User: The target is the transcription factor WhiB from Streptosporangiaceae: MTYRSTHSNGHPAFLSAEQVRSRLGGATSLPECVYDPELHTGPRRTIESAEQRAAREQVAREVCADCALRRRCGRYALSVRPSSGVWAGRTAAEIGETTSRVESLEVA

The starting antibody Fv, with its heavy (HC) and light (LC) chains each numbered sequentially, is: VH: QVQLVQSGAEVKKPGASVKVSCKASGYNFLEYEINWVRQAPGQGLEWMGDINPKIVDTYYDKKFQGRVTMTRDTSISTAYMELSRLRSDDTAVYYCARSDSGKDDYGGMDVWGQGTTVTVSS VL: DIQMTQSPSFLSASVGDRVTITCRASQGIDNHLAWYQQKPEKAPKRLIYAASSLSSGVPSRFSGSGSGTEFTLTISSLQPEDFATYYCQQDLYGPDTFGQGTKLEIK

The predicted pose of the binder on its target:
């Protein structure tokens, strides 16, 4: 059981201070997720059950809710279109669903 | 011509709720965030929160958390702000204002609605 | 939350004067600073964004400068229509915050 190239994909928890500045609008404060990256991106070497993942993701959402950079991170996540992790209080799946729904409305 | 047009003035009693609308025209409603800013008589500007209409993502100032709800209806390009459990110090002019939602935006709020006066009195 | 402090709070000036208003942020906000003009009973109007960029339709006598924590709005030759209240605003860190305002009055 292996992850496909799924780690971070530029997740704010793993950005250097320079990358936070360049990708989150010049911010010099670090986002809250840097203090527990695996909470947001999942464990590197273990497989989670659906229940374990949901519980972890719920805690990650709560951390994002209090983050001063959440709005910047949300804009960044829409441009990245991540395949995994919790970004700005949303899972990658939720970000993908929202993007697809908007594209359908623009066609209509 | 880019425009935000708000609903009319409201007079409310303490404990009631108010819902202000903000209709956008002249641009792609999904490409800009809508901010809500209020101004009490003789006072400065106070940011309340915003909504990203593309993904219905909201961020509220903690002062209003639990009392404010920001929503939108994309079919009529309209944003809404509802404030509940009103008290007299909620008397203010309420503005909607758009901001660019791009990841590299540095722009502030470039277009403002005309304001909606909400008076809360016993 | 980021505190935005404007100075002065009140300014009395004559037509033709050069006017400077300052805004200080409690921590670095890079160039995420906008300036607004508000006349009585009207919505604010954005003058400057990104600290120094002039909004479309704003006269060139308005200019903005600064980065980090200290910012300035300058009006090079004051006109009768410039008597208003001016606000700075940051939007890098949530919640967005405004300065307390600077009321510019006719001398």
């Amino acid at each position: 059981m292996t992850y496909r190239s799924t780690h971070s994909n530029g997740h704010p928890a793993f950005l250097s201070a320079e990358q936070v500045r360049s990708r989150l609008g010049g911010a010099t404060s670090l986002p809250e997720c840097v203090y527990d990256p695996e909470l947001h991106t999942g464990p590197r070497r273990t497989i989670e059950s659906a229940e374990q993942r949901a519980a972890r993701e719920q805690v990650a959402r709560e951390v994002c809710a209090d983050c001063a950079l959440r709005r910047r991170c949300g804009r960044y996540a829409l441009s990245v279109r991540p395949s995994s992790g919790v970004w700005a209080g949303r899972t990658a799946a939720e970000i993908g669903e929202t993007t697809s729904r908007v594209e359908s409305l623009e066609v209509a | 011509q880019v425009q935000l047009v708000q609903s009319g003035a409201e007079v409310k009693k303490p404990g009631a709720s108010v819902k202000v609308s903000c209709k956008a025209s002249g641009y792609n409603f999904l490409e800009y965030e809508i901010n809500w800013v209020r101004q009490a008589p003789g006072q400065g500007l106070e940011w309340m929160g915003d909504i990203n209409p593309k993904i219905v993502d909201t961020y509220y100032d903690k002062k209003f958390q639990g009392r404010v709800t920001m929503t939108r209806d994309t079919s009529i390009s309209t944003a809404y702000m509802e404030l509940s459990r009103l008290r007299s110090d909620d008397t203010a002019v309420y503005y909607c204002a758009r901001s660019d939602s791009g990841k590299d935006d540095y722009g502030g709020m470039d277009v403002w609605g005309q304001g909606t006066t909400v008076t809360v009195s016993s | 939350d980021i505190q935005m402090t404007q100075s002065p709070s009140f300014l009395s000036a004559s037509v033709g004067d050069r006017v400077t208003i300052t805004c200080r942020a409690s921590q670095g906000i890079d160039n995420h600073l906008a300036w607004y003009q508000q006349k009585p009973e009207k919505a604010p109007k954005r003058l400057i964004y990104a600290a120094s960029s002039l909004s479309s339709g704003v006269p060139s006598r308005f200019s903005g400068s600064g980065s980090g924590t200290e910012f300035t709005l300058t009006i090079s030759s004051l006109q009768p229509e410039d008597f208003a209240t001016y606000y700075c605003q940051q939007d890098l860190y949530g919640p967005d915050t405004f300065g307390q305002g600077t009321k510019l009055e006719i001398k």

All structures and binding effects here are computed, not measured.

True or false: HC Y59Q + LC L92D would favor binding relative to this parent.

Advisor: False; the pair is predicted to disfavor binding strongly. In the parent, HC Y59 rests against target R70, and LC L92 against target G25, A27 and R72. The variant cannot be placed reliably. Losing nonpolar surface may be the cause, but neither edit can be singled out.

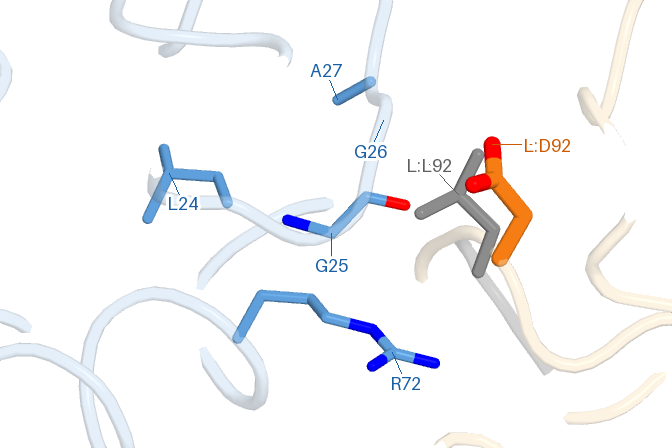
LC L92D, overlaid on the parent's pose near target G25, A27 and R72, with the old side chain gray, the new one orange and target residues blue. The close-ups each come from a single predicted structure, whose polar contacts are dashed; the text goes by what most predictions agree on, which may be fewer bonds.

User: Is HC K54L an upgrade over the parent?

Advisor: Yes, it's a predicted upgrade, and it carries forward. Both side chains touch target V102, but leucine probably suits that nonpolar neighbor better, and it removes a positive charge facing an arginine-rich site. Among other shifts, LC Q27 gains a hydrogen bond to target S29, and HC E31 no longer sits near the like charge of target E106.

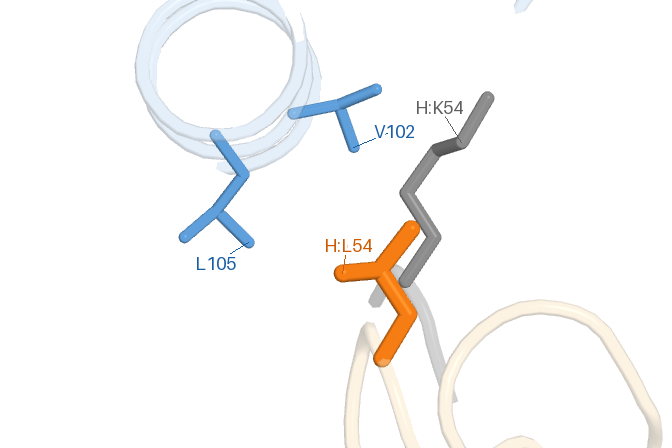
HC K54L beside target V102 and L105.

User: True or false: LC Q27K + LC G94R strengthens binding.

Advisor: False; predicted binding gets much weaker. LC Q27 hydrogen-bonds to target S29, and LC G94 makes a backbone hydrogen bond with target A68. The variant has no dependable pose. Added positive charge plausibly repels the target's arginines, though each edit's share is unknown.

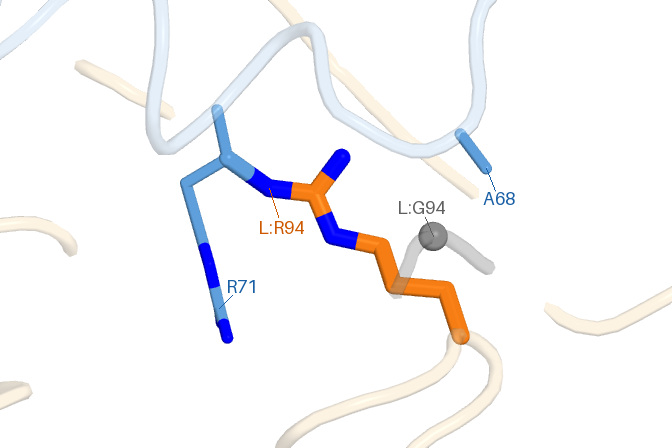
LC G94R near target A68 and R71.

User: Would LC Y93H bind any differently from the parent?

Advisor: Yes, far more weakly in the prediction. The tyrosine lies against target A27, S29, A68 and L69 and hydrogen-bonds to the backbone of T28 and S29. Histidine gives no trustworthy pose, and may be too small and polar for this patch.

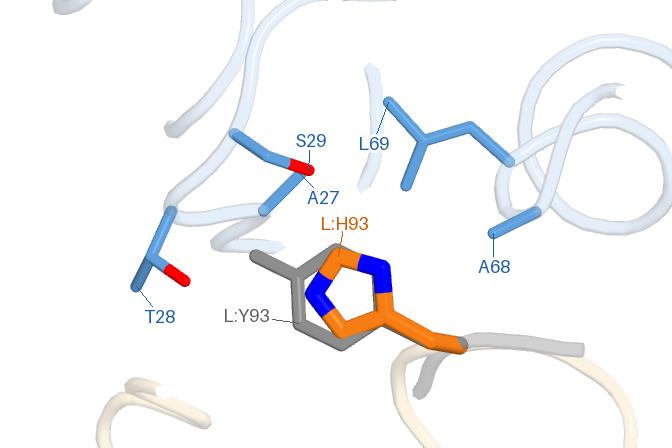
LC Y93H among target A27, T28, S29, A68 and L69.

User: True or false: relative to the parent, LC H32Q would favor binding.

Advisor: False; it is expected to disfavor binding sharply. The histidine hydrogen-bonds to both target R72 and the backbone of target G25. Glutamine can also hydrogen-bond, yet the complex becomes uncertain, suggesting that the ring's fixed geometry matters.

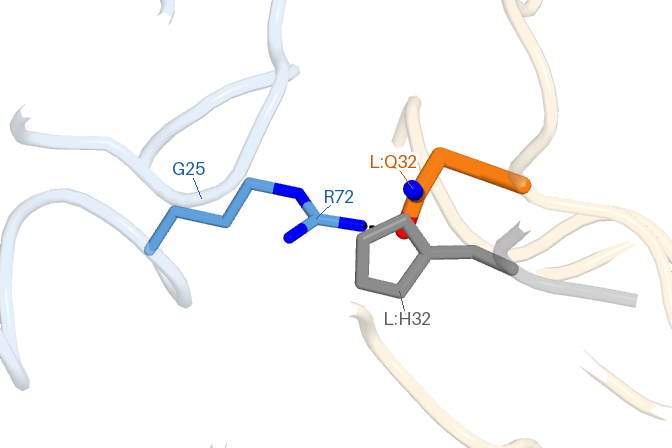
LC H32Q with target G25 and R72.

User: Is LC Y93M an upgrade?

Advisor: No, it's a large predicted downgrade. The tyrosine spans the target loops around S29 and A68, whereas methionine yields no reliable arrangement. Nonpolar character alone seems insufficient, so shape or flexibility may matter too.

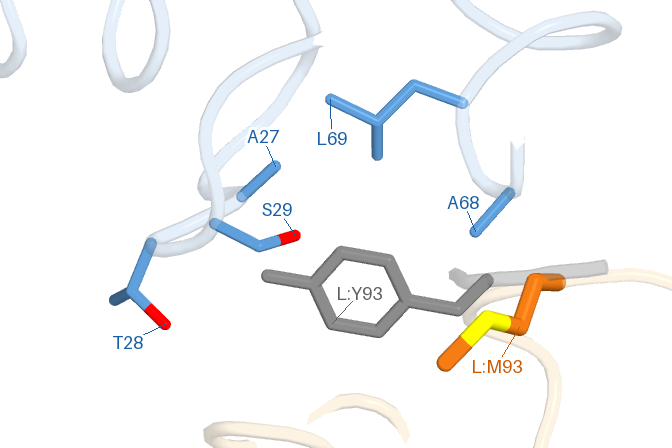
LC Y93M beside target A27, S29, A68 and L69.

User: True or false: HC I55D strengthens binding.

Advisor: False; modelled binding is essentially unchanged, so the parent stays. Isoleucine touches target T98 and hydrogen-bonds through its backbone to target R90. Aspartate instead forms a salt bridge with R90 and a hydrogen bond to T98. These gains may just offset the cost of taking a charge out of water.

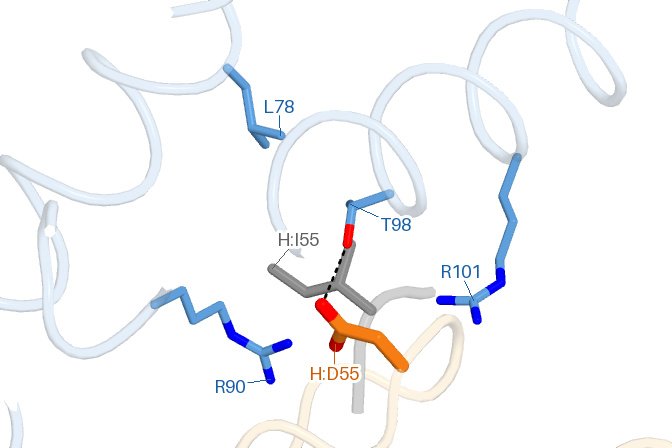
HC I55D among target L78, R90, T98 and R101.

User: Would HC D57K change binding?

Advisor: Yes, it is predicted to bind much more weakly. The aspartate forms salt bridges with target R70 and R90. Lysine would put a positive charge beside both, which likely explains why no convincing pose emerges.

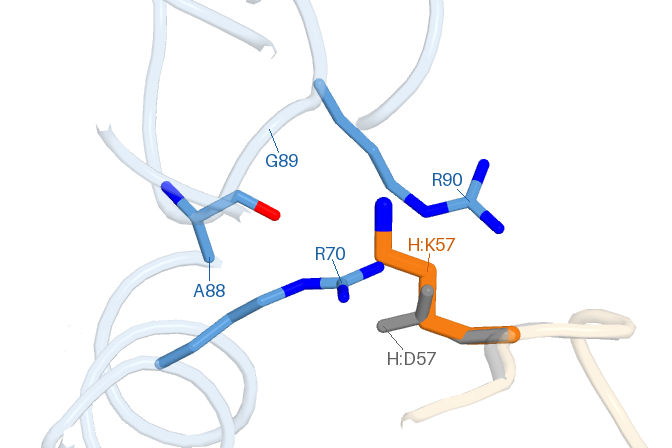
HC D57K, overlaid on the parent's pose near target R70 and R90.

User: True or false: LC G94Y would favor binding relative to the parent.

Advisor: True, by prediction, and it joins HC K54L in the parent. Tyrosine keeps glycine's backbone hydrogen bond with target A68 and adds packing against target A68, R70 and R71. Aromatic rings sit well against arginines, which may outweigh losses elsewhere, including the contact between HC L54 and target V102.

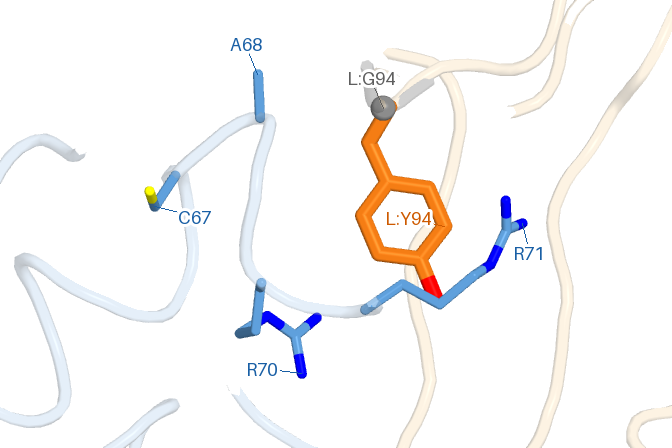
LC G94Y beside target A68, R70 and R71.

User: Is HC N28W + LC D91Q an upgrade over that parent?

Advisor: No, it's a steep downgrade in computed binding. HC N28 only grazes target L105, while LC D91 has a salt bridge with target R72 and backbone hydrogen bonds to R71 and R72. The variant's placement is unresolved, so the lost charge, the bulky tryptophan or both could be responsible.

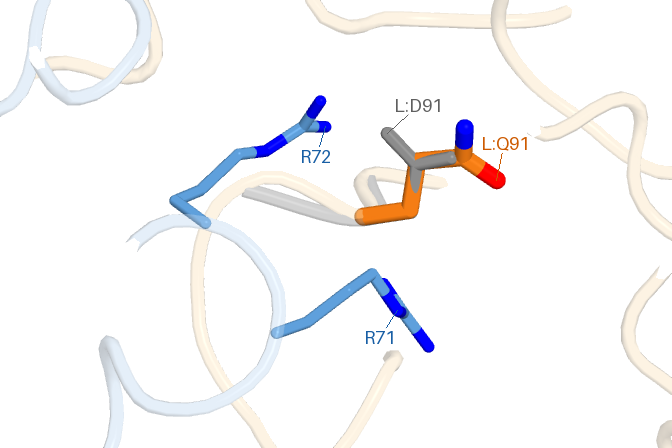
LC D91Q, overlaid on the parent's pose near target R71 and R72.

User: True or false: HC S101Y + LC Y94E strengthens binding.

Advisor: False; expected binding gets far weaker. HC S101 just brushes target R75, and LC Y94 covers target A68, R70 and R71. No reliable pose results. Glutamate's charge may not compensate for the lost ring, but this trial cannot separate that from added bulk at HC 101.

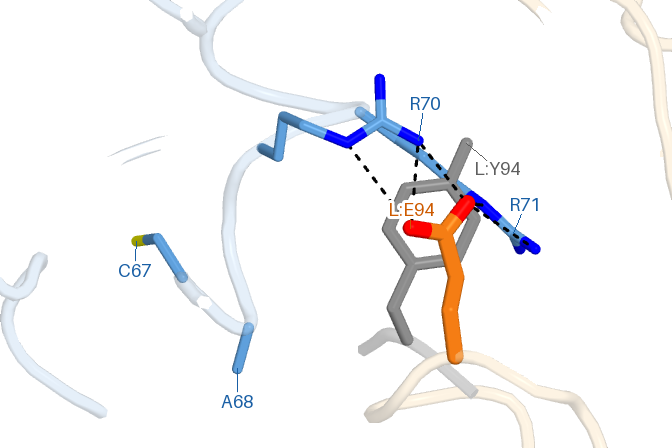
LC Y94E near target A68, R70 and R71.

User: Would HC Y59H bind any differently?

Advisor: Yes, much more weakly as modelled. In this parent the tyrosine only skims target A65, D66, C67 and R70, and the variant has no clear placement. Such light contacts don't explain so large a loss.

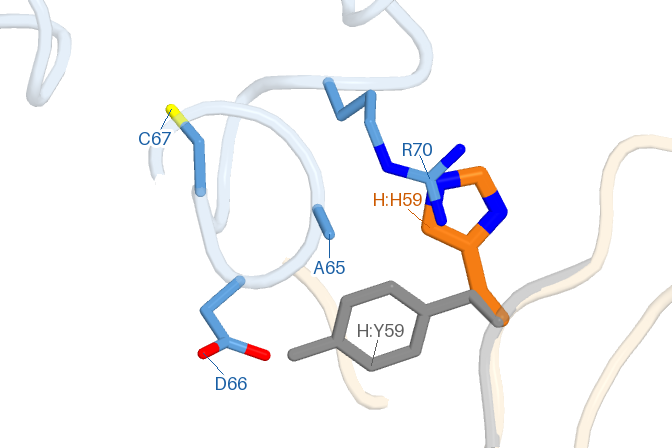
HC Y59H, overlaid on the parent's pose near target A65, D66, C67 and R70.

User: True or false: relative to the parent, HC E33M + HC G102Y would favor binding.

Advisor: True; predicted binding improves, and both edits carry forward. HC E33 gives up a salt bridge with target R71, and methionine makes no lasting target contact. HC 102 goes from no steady contact to nestling against target L78 and V102. Covering those nonpolar helix residues is a plausible gain, but neither edit is tested alone.

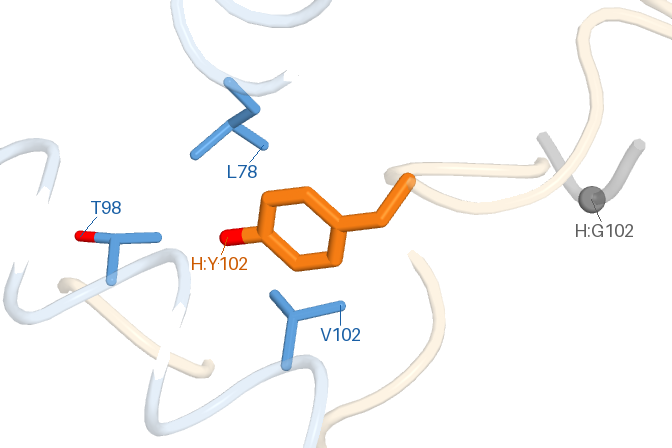
HC G102Y near target L78, T98 and V102, with the previous binder overlaid on the new pose.

User: Is LC D30S an upgrade?

Advisor: No, it's a predicted sideways move, and the parent stays. Aspartate rests against target G26, while serine only grazes G25 and G26. The salt bridge from HC D105 to target R72 also disappears, apparently at little cost.

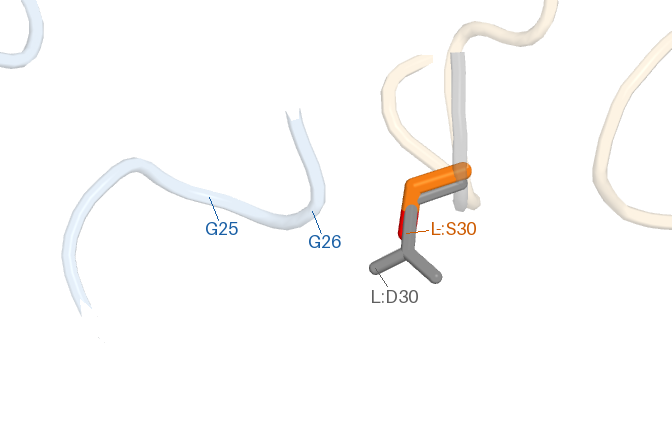
LC D30S beside target G25 and G26.

User: True or false: LC Y93L strengthens binding.

Advisor: False; computed binding is essentially unchanged, so tyrosine stays. Leucine keeps the contacts with target A68 and L69 but loses those with A27, T28 and S29, and LC Q27 loses its bond to target S29. Given the histidine and methionine trials, a well-shaped nonpolar fit seems more important here than hydrogen bonding.

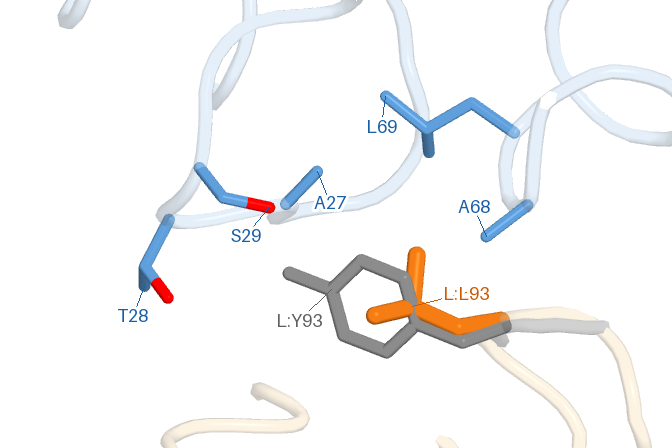
LC Y93L among target A27, T28, S29, A68 and L69.

User: Would LC D91E bind any differently from the parent?

Advisor: No, essentially no differently in the prediction, and it is not kept. In this parent LC D91 holds target R71 through a backbone hydrogen bond, which glutamate preserves along with the charge. LC H32 gains packing against target G25 while HC D105 loses its salt bridge with target R72, perhaps an even trade.

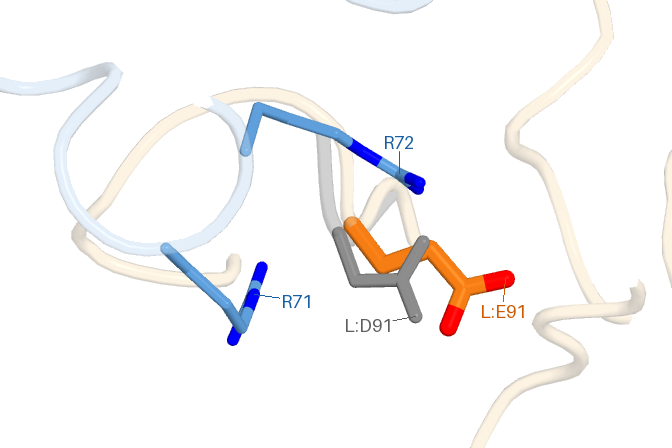
LC D91E with target R71 and R72.

User: Which design is best overall?

Advisor: The one carrying HC E33M + HC K54L + HC G102Y + LC G94Y. It is predicted to bind far better than the start, with a confidently modelled interface.

Its sequence is: VH: QVQLVQSGAEVKKPGASVKVSCKASGYNFLEYMINWVRQAPGQGLEWMGDINPLIVDTYYDKKFQGRVTMTRDTSISTAYMELSRLRSDDTAVYYCARSDSYKDDYGGMDVWGQGTTVTVSS VL: DIQMTQSPSFLSASVGDRVTITCRASQGIDNHLAWYQQKPEKAPKRLIYAASSLSSGVPSRFSGSGSGTEFTLTISSLQPEDFATYYCQQDLYYPDTFGQGTKLEIK

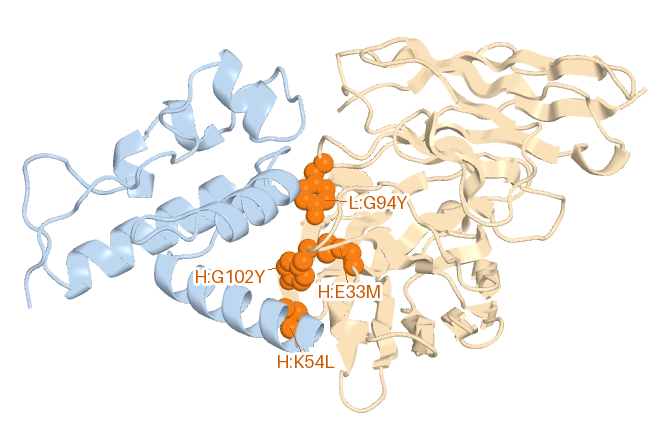
The whole final complex, with the target pale blue, the binder pale orange and side chains that differ from the start as orange spheres.

User: What does this target want from a binder?

Advisor: The predictions favor acidic side chains facing its arginines: HC D57 at target R70, and HC D50 and LC D96 at target R71. Either acid serves at LC 91, but extra negative charge is no automatic gain, as HC I55D shows.

Around those charges, they favor nonpolar and aromatic surfaces: leucine at HC 54, tyrosine at LC 94 against target A68, R70 and R71, and tyrosine or leucine at LC 93 against target A68 and L69. HC Y102, over target L78 and V102, is favored together with HC M33. They also support keeping LC H32 and HC Y59 and, less certainly, LC L92.

The edits to avoid are charge reversal at HC 57, histidine at HC 59, glutamine at LC 32, and histidine or methionine at LC 93. Either charge at LC 94 also looks unfavorable, though that evidence comes only from paired edits.